Target, an AMIN domain-containing protein from an unclassified Nitrospira: MHIRITCRRLLLFGLTALLLCTLGMAPHPSSEVHLWELLSAPSSPDQPQITRQPWVIRAQKIRLHQTILDMLRDPKLPVPSGIILDLTSDTSHEMVIDSKTPGALSTTIIQGHAQKVADSDIILVIKDRSIAGTIRMDTRVFRIQSTGDNEHLLVEINPEKLPPD

Starting design, a 66-residue minibinder: MLEAEARRRVREVRRDPDLPDNVIPMRSANPRYRLYLFQGYSDGDFLIAVIVNRRGRIVSVYRFPD

Computed backbone of the complex, before any changes:
């Protein structure tokens, strides 16, 4: 009479597998992606000269998510929705891309704005594995700059301290 | 310095908008900004990208390759 025991174990195993399948689908509902990760970069003597300028408020190392950068750079790929730009540990914005155009020397130029910030500008210049750009959110201005060796800084600047023309 | 060179080149373009064969005009969704792309050839090909606000100040400058 071992058939009854086998049927009960199969039913319990089937219910468990069904629950795992539904739980497995839950990790994929977000289309949210981050273009970079903020790194806990110390104030270090290795920092580039740009961090010592009088208009610099803060500077932080970032690590680019290269697969997302590749999607932005490639003119044949659709631009993903839901790209998040992390500006500080407490401040993030979704980028809305207004244009993507080719530039000189195999650059790709992205112009956009923040979804929930009407007075905002995002300009990104992408070449190979590197990015440079400016992000303005109302009165705050951020700069992204390559520092070599595929490293990047996110720098907040005070535009009132920039030298006049 | 990169910023000083960028400032000089922006002044040249403003003074003579017909001059620059290495300025690449770019559309901006917000007319508050202009993007200049200046090509150079010292030590290989390079590009200086300069973003200028409505007040004429350089808010960002970068060189490719870095």
């Amino acid at each position: 009479m071992h058939i009854r025991i086998t049927c009960r174990r199969l039913l319990l195993f089937g219910l468990t597998a069904l629950l795992l399948c539904t739980l497995g689908m839950a990790p994929h509902p977000s289309s949210e992606v981050h273009l970079w990760e903020l790194l806990s970069a110390p104030s270090s003597p290795d920092q580039p000269q740009i961090t010592r300028q009088p208009w610099v408020i803060r500077a932080q190392k970032i690590r680019l998510h290269q697969t997302i950068l590749d999607m932005l750079r490639d003119p044949k790929l659709p631009v993903p929705s839901g790209i998040i730009l992390d500006l500080t540990s407490d401040t993030s914005h979704e980028m809305v891309i207004d244009s993507k155009t080719p530039g000189a020397l195999s650059t790709t130029i992205i112009q956009g704005h923040a979804q929930k910030v009407a007075d905002s500008d995002i300009i990104l210049v992408i070449k190979d594995r590197s990015i440079a750009g400016t992000i303005r959110m109302d009165t705050r201005v951020f700069r992204i700059q390559s520092t070599g060796d595929n490293e990047h800084l996110l720098v907040e600047i005070n535009p009132e301290k920039l030298p006049p023309d | 310095m990169l910023e000083a060179e960028a400032r000089r080149r922006v002044r040249e373009v403003r003074r003579d908008p017909d001059l620059p064969d290495n300025v690449i005009p770019m559309r901006s969704a917000n007319p508050r900004y202009r993007l200049y792309l200046f090509q150079g050839y010292s030590d290989g090909d390079f590009l200086i990208a300069v973003i200028v606000n409505r007040r004429g100040r350089i808010v960002s400058v970068y060189r490719f390759p870095d």

The site spans the target's strands from Ser99 to Ile157, along with Trp55, Leu105 and the tail from Leu162 to Asp165. All structures and outcomes here are computed rather than measured.

Every replacement is in the binder, and residues numbered above 66 always belong to the target. Each variant is compared with the parent sequence, the best design up to that point.

## Variant 1

Does Val52Ala + Tyr62Phe damage binding? Val52, in strand 3, has no steady contact; Tyr62, in strand 4, rests on target Ala132 and Gly133.

Result: It doesn't; predicted binding is stable, and the parent stays. Ala52 also lacks steady contact and Phe62 keeps the same partners, suggesting that the hydroxyl adds little here.

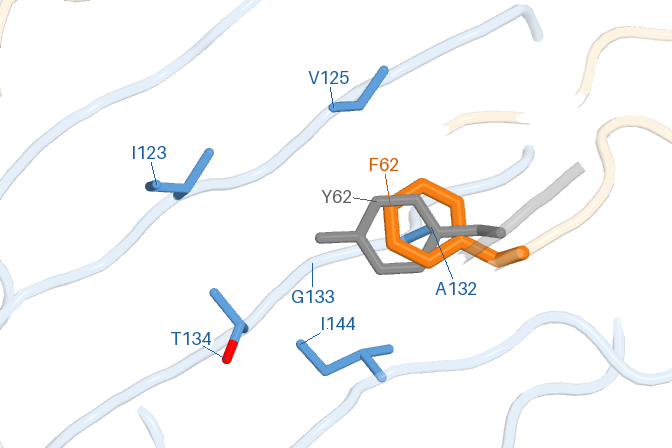
Tyr62Phe near target Ala132 and Gly133, with the old side chain gray, the new one orange and target residues blue. The close-ups each come from a single predicted structure, whose polar contacts are dashed; the text goes by what most predictions agree on, which may be fewer bonds.

## Variant 2

Does Arg7Asn + Arg11Gln strengthen the binder's hold? Both sit in the helix, where Arg7 lies against target Pro163 and Asp165 and Arg11 has no lasting partner.

Result: No, predicted binding weakens, and the parent stays. The variant cannot be placed reliably, but removing two positive charges near the target's acidic tail may be costly.

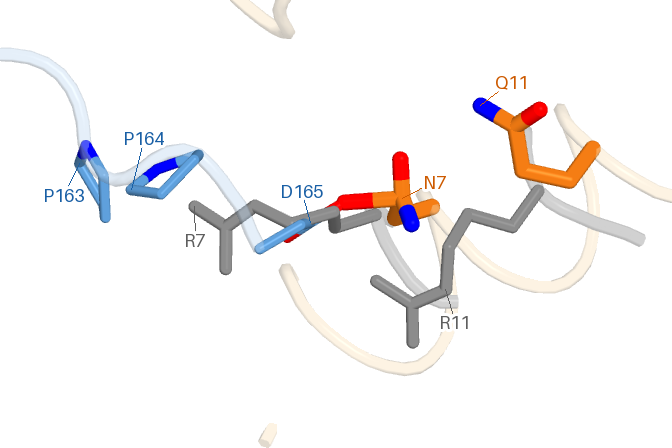
Arg7Asn + Arg11Gln beside target Pro163, Pro164 and Asp165.

## Variant 3

Should Arg27Pro + Ile58Val be kept or cut? Both are in loops: Arg27 makes a backbone hydrogen bond to target Gln111, and Ile58 grazes Arg143 and Leu162.

Result: Keep; predicted binding improves greatly, making this the parent. Pro27 settles onto Thr101 and Ile109, while Val58 remains peripheral. Proline may stiffen the loop while covering nonpolar surface, though neither replacement is tested alone.

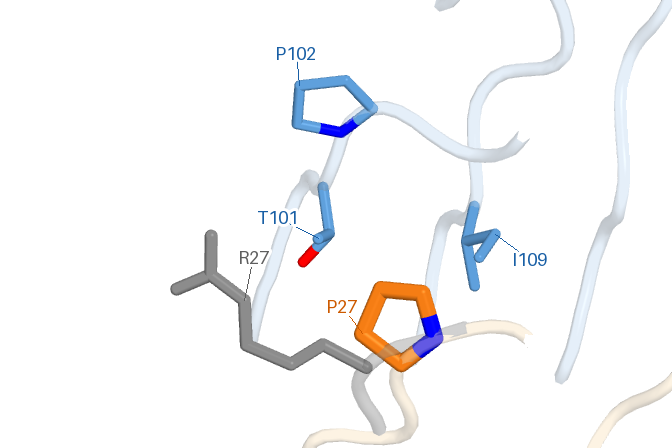
Arg27Pro near target Thr101 and Ile109, with the old binder laid onto the new pose.

## Variant 4

How does Met26Leu + Ala29Lys + Arg57Lys + Tyr62His stack up against the parent? In the loops, Met26 covers target Gly103, Ala104, Ile109 and Val125, Ala29's backbone bonds to Gln111, and Arg57 holds the tail. Tyr62 lies along Ala132, Gly133 and Arg143 to Gln145.

Result: Ahead in predicted binding, it becomes the parent. Leu26 retains most of methionine's contacts, Lys29 adds Ser99, and Lys57 stays on the tail. His62 hydrogen-bonds to Ser130 and the backbones of Ile131 and Ser146. A smaller polar ring may suit these strands, but the four replacements share the credit.

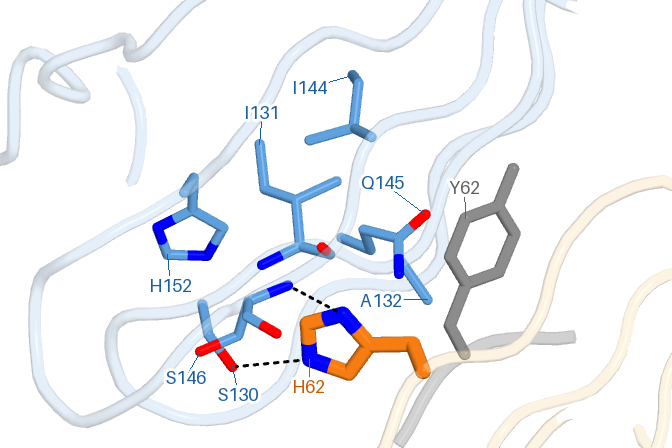
Tyr62His among target Ser130, Ile131, Ala132 and Ser146.

## Variant 5

What does Met1Lys + Arg14Lys + Leu37Lys + Val59Asp do to affinity? Met1 brushes target Gln49, and helical Arg14 pairs with Asp165. Leu37 (strand 2) contacts Leu105 and Thr107; Val59 (strand 4) contacts Thr134 and bonds through its backbone to Arg143.

Result: Predicted affinity falls sharply, and the parent stays. The binder sits differently, and none of the new lysines finds a steady partner. Asp59 gains a salt bridge to Arg136, but charging two packing positions probably costs more.

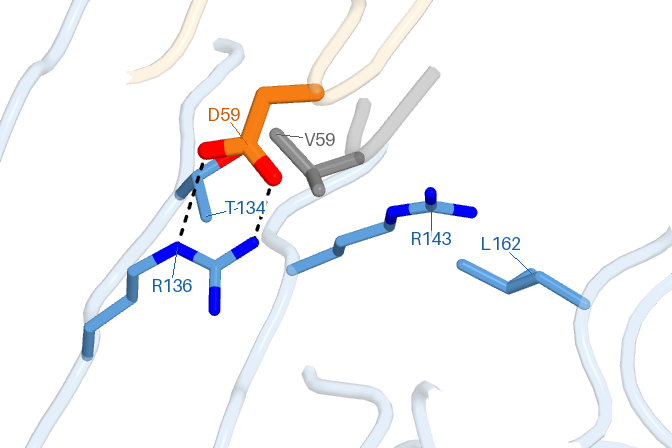
Val59Asp near target Thr134, Arg136 and Arg143.

## Variant 6

Does Ser28Asn + Val58Lys harm binding? In the loops, Ser28 hydrogen-bonds to target Gln111, and Val58's backbone to Arg143.

Result: It does; modelled binding suffers badly, so the parent stays. Asn28 still reaches Gln111, but binder Asn30 loses its backbone bond there. Lys58 lies on Pro159 and Leu162, without the Arg143 bond. Longer side chains may unsettle both loops.

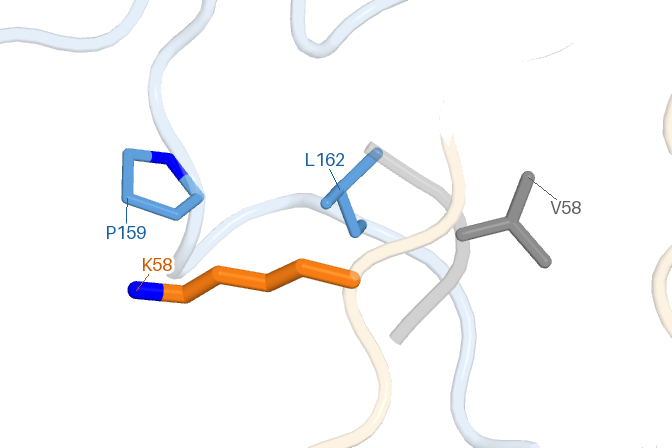
Val58Lys beside target Pro159 and Leu162.

## Variant 7

Does Ala49Val + Val61Leu tighten binding? Ala49 (strand 3) just reaches target Ala132; Val61 (strand 4) skims Arg143 and Gln145.

Result: No, computed binding gets weaker, and the parent stays. Val49 adds packing against Val125 and Ala132 while Leu61 remains marginal, and binder Glu3 and Arg7 lose contacts. Extra bulk may tilt the helix away.

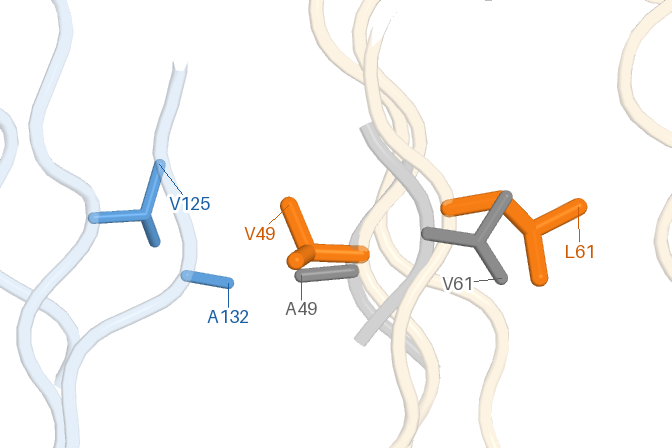
Ala49Val + Val61Leu with target Val125 and Ala132.

## Variant 8

Is Asn30Thr + Leu47Tyr one to keep? Loop residue Asn30 hydrogen-bonds to target Gln111 and Asp121; Leu47, in strand 3, nestles against Leu105 and Lys127.

Result: Cut; predicted binding is far worse, and the parent stays. No dependable pose emerges, so the cause is uncertain. Threonine may be too short for Asp121, or tyrosine too large for leucine's place.

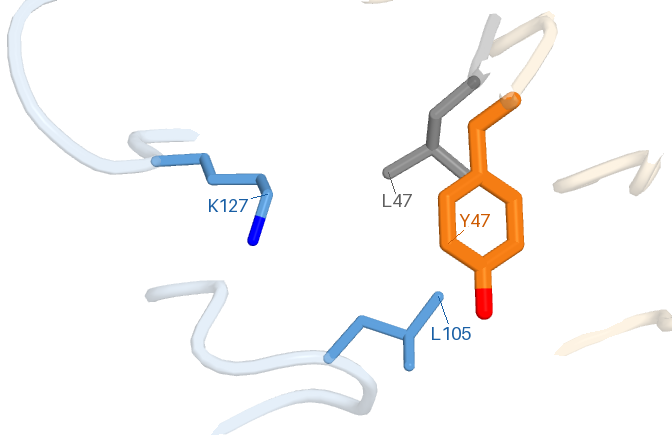
Leu47Tyr near target Leu105 and Lys127, with the variant laid onto the earlier design's pose.

## Variant 9

Where does Leu37Ile + Phe64Tyr stand against the parent? Leu37 touches target Leu105 and Thr107; Phe64, in strand 4, touches Lys127 and Ser130.

Result: Far behind in predicted binding, so the parent stays. The binder shifts, putting Ile37 on Ala132 and Tyr64 on Ile109. Altered branching or the added hydroxyl may fit the original arrangement poorly.

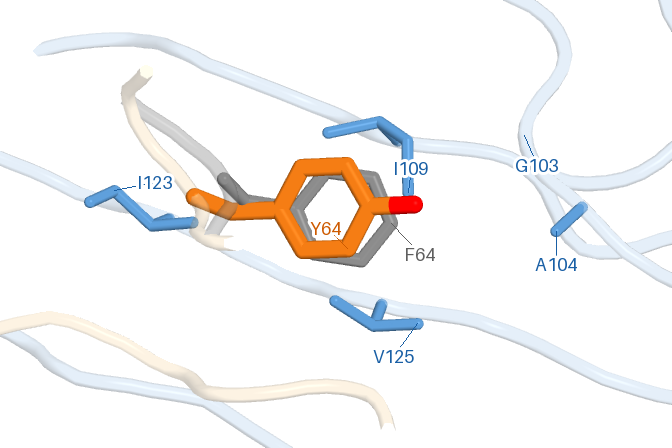
Phe64Tyr near target Ile109, with the old binder laid onto the new pose.

## Variant 10

How does Ser28Gln + Leu35Trp affect affinity? Ser28 bonds to target Gln111, and Leu35, in strand 2, sits on Ile109 and Ile123.

Result: Expected affinity drops steeply, and the parent stays. The modelled placement is too uncertain to read contacts. Both side chains grow, so crowding is plausible.

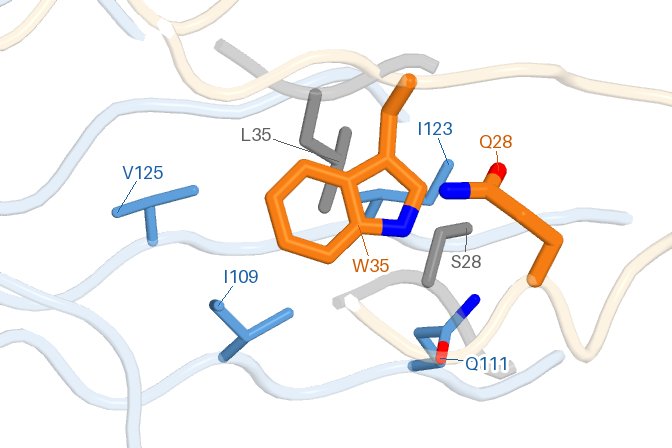
Ser28Gln + Leu35Trp with target Ile109, Gln111 and Ile123.

## Variant 11

Does Ser28Asn + Asp43Arg + Ser60Gly + His62Phe damage binding? Ser28 bonds to target Gln111, and loop residue Asp43 has no steady partner. In strand 4, Ser60 bonds to Gly133's backbone, and His62 to Ser130, Ile131 and Ser146.

Result: It does; predicted binding suffers, and the parent stays. Asn28 keeps its bond and Arg43 finds no partner. Gly60 hardly meets the target, and Phe62 packs without hydrogen bonding, so lost polar contacts may be responsible.

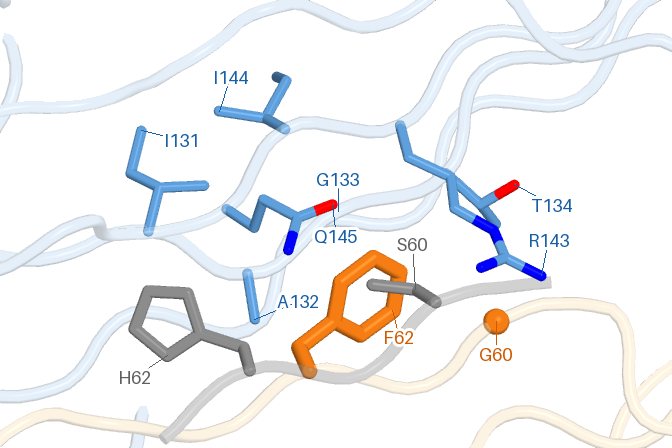
Ser60Gly + His62Phe near target Ala132, Gly133 and Arg143.

## Variant 12

Does Pro27Asn + Phe64Leu strengthen the binder's hold? Pro27 covers target Thr101 and Ile109; Phe64 meets Lys127 and Ser130.

Result: No, modelled binding is much weaker, and the parent stays. Asn27 trades packing for a backbone bond to Gln111, and binder Leu26 leaves Gly103 and Ala104. Leu64 lies on Ser130 to Ala132, away from Lys127. Losing proline probably loosens the loop, though leucine may contribute.

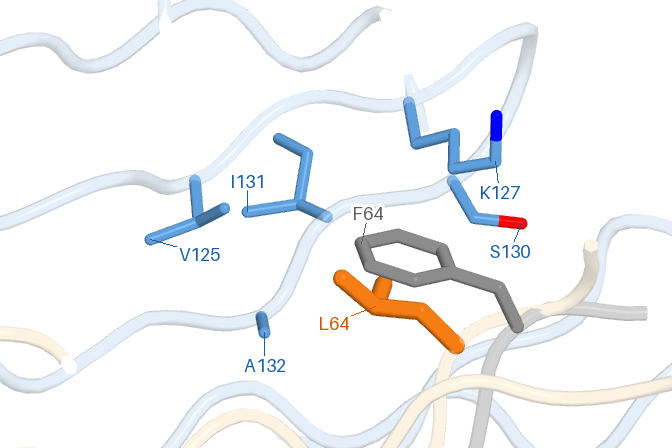
Phe64Leu near target Lys127, Ser130 and Ala132.

## Variant 13

What is the call on Phe64Ile + Asp66Asn, keep or cut? Phe64 rests against target Lys127 and Ser130, while terminal Asp66 has no steady contact.

Result: Keep; predicted binding improves, making this the parent. Ile64 contacts Lys127 and Ala132, and Asn66 brushes Lys127. Isoleucine's branching may suit the strand, and removing a negative charge may also help.

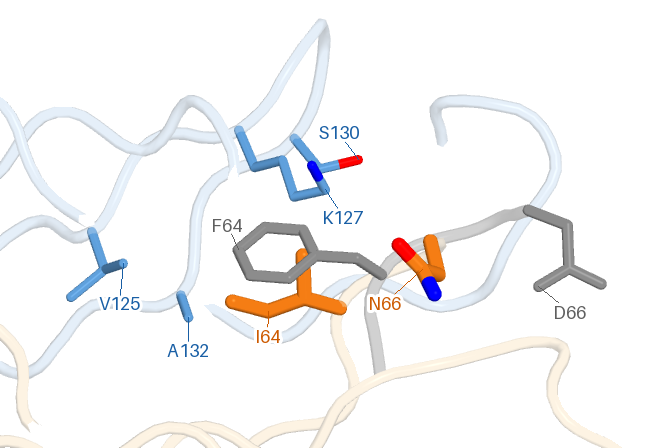
Phe64Ile + Asp66Asn beside target Lys127 and Ala132.

## Variant 14

How does Arg11Val + Ile64Asp compare with the parent? Arg11 now grazes target Pro164 and Asp165; Ile64 lies against Lys127 and Ala132.

Result: Far behind in computed binding, so the parent stays. Val11 has no steady contact, and several links to the tail disappear. Asp64 keeps Lys127 but approaches Asp128, where like charges probably repel.

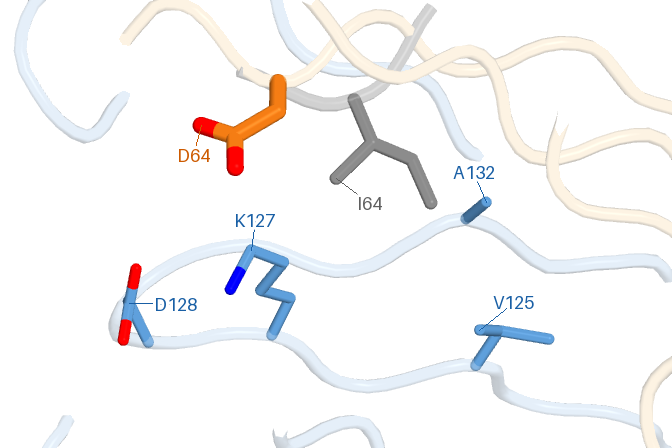
Ile64Asp near target Lys127 and Asp128.

## Variant 15

What effect does Leu35Ile + His62Tyr have on affinity? Leu35 spans target Ile109 and Ile123. His62 now contacts Ala132, Gly133 and Arg143 and bonds to Ile144's backbone.

Result: Predicted affinity decreases, and the parent stays. Ile35 loses Ile123, Tyr62 retains only Ala132 and Gly133, and binder Val61 loses its backbone bond to Gln145. The larger ring may disturb the meeting of the strands.

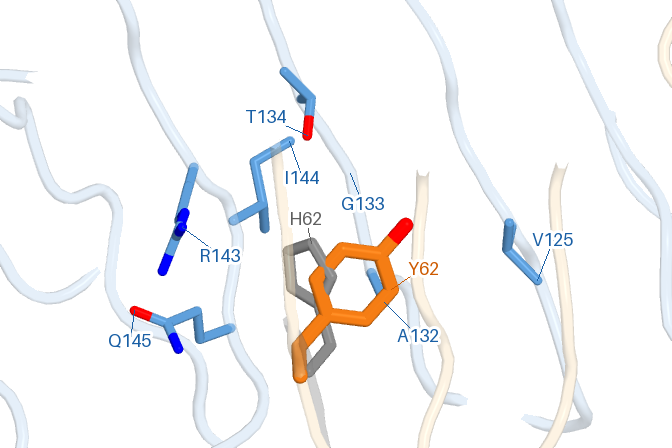
His62Tyr near target Ala132, Gly133 and Ile144.

## Variant 16

Does Asp45Gly + His62Phe hurt binding? Loop residue Asp45 has no steady partner in this parent; His62 packs around target Ala132 and bonds to Ile144's backbone.

Result: It does; predicted binding declines, and the parent stays. Gly45 has no steady partner either. Phe62 adds Val125 but cannot make the hydrogen bond, and binder Val61 again loses Gln145. This points toward histidine's polarity, although glycine could also loosen its loop.

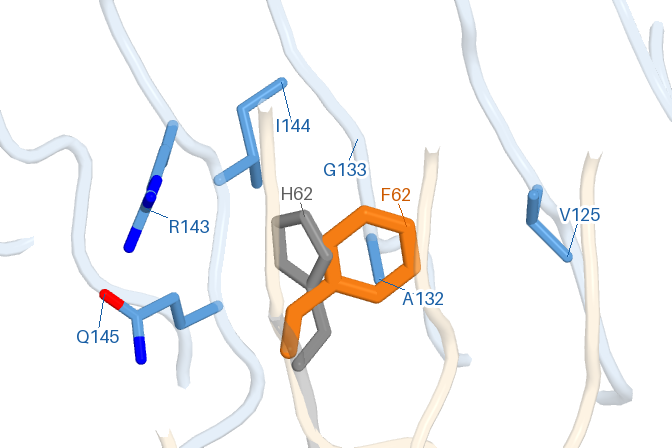
His62Phe near target Val125, Ala132 and Ile144.

## Variant 17

Does Glu3Pro + Lys57Tyr + Arg63Ile + Asn66Gln strengthen binding? Helical Glu3 touches target Trp55 and Pro163 and pairs with Arg143; Lys57 pairs with Asp165. Arg63 (strand 4) and Asn66 only skim Ser146 and Lys127, respectively.

Result: No, predicted binding is far weaker, and the parent stays. Pro3 loses its contacts, Tyr57 merely leans on Asp165, and Ile63 and Gln66 remain marginal. Both salt bridges vanish, as does binder Arg7's to Asp165, which probably explains much of the decline.

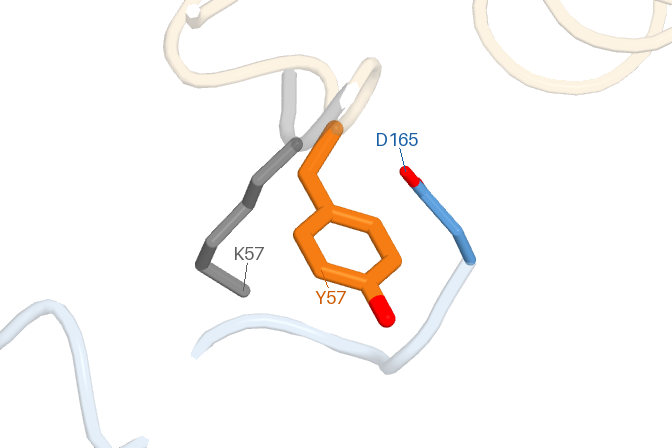
Lys57Tyr beside target Asp165.

## What the target wants

The best design is variant 13, which includes the replacements from variants 3 and 4: MLEAEARRRVREVRRDPDLPDNVIPLPSKNPRYRLYLFQGYSDGDFLIAVIVNRRGKVVSVHRIPN

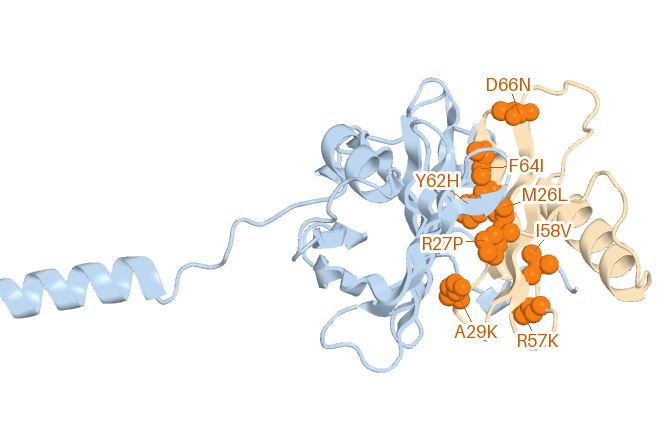
The whole final complex, with the target pale blue, the binder pale orange and side chains that differ from the start as orange spheres.

Its interface is confidently modelled, and its predicted binding is far better than the starting design's. Because replacements came in groups, single-position preferences remain inferences.

The predictions favor compact nonpolar side chains over the target's face from Thr101 to Val125: binder Leu26, Pro27, Leu35, Leu37 and Leu47. Beside these, small polar Ser28 and Asn30 serve target Gln111 and Asp121. Strand 4 does best with its backbone bonded to target Arg143 and Gln145, a small polar ring at His62, and branched, nonpolar Ile64 against Lys127 and Ala132. Complementary charges complete the interface, with binder Glu3 facing Arg143, and Arg7 and Lys57 facing Asp165.

The predictions argue against enlarging binder positions 28, 35, 47 and 49, putting charges at 37, 58, 59 or 64, swapping His62 for a larger ring, or removing the charges that hold the target's tail.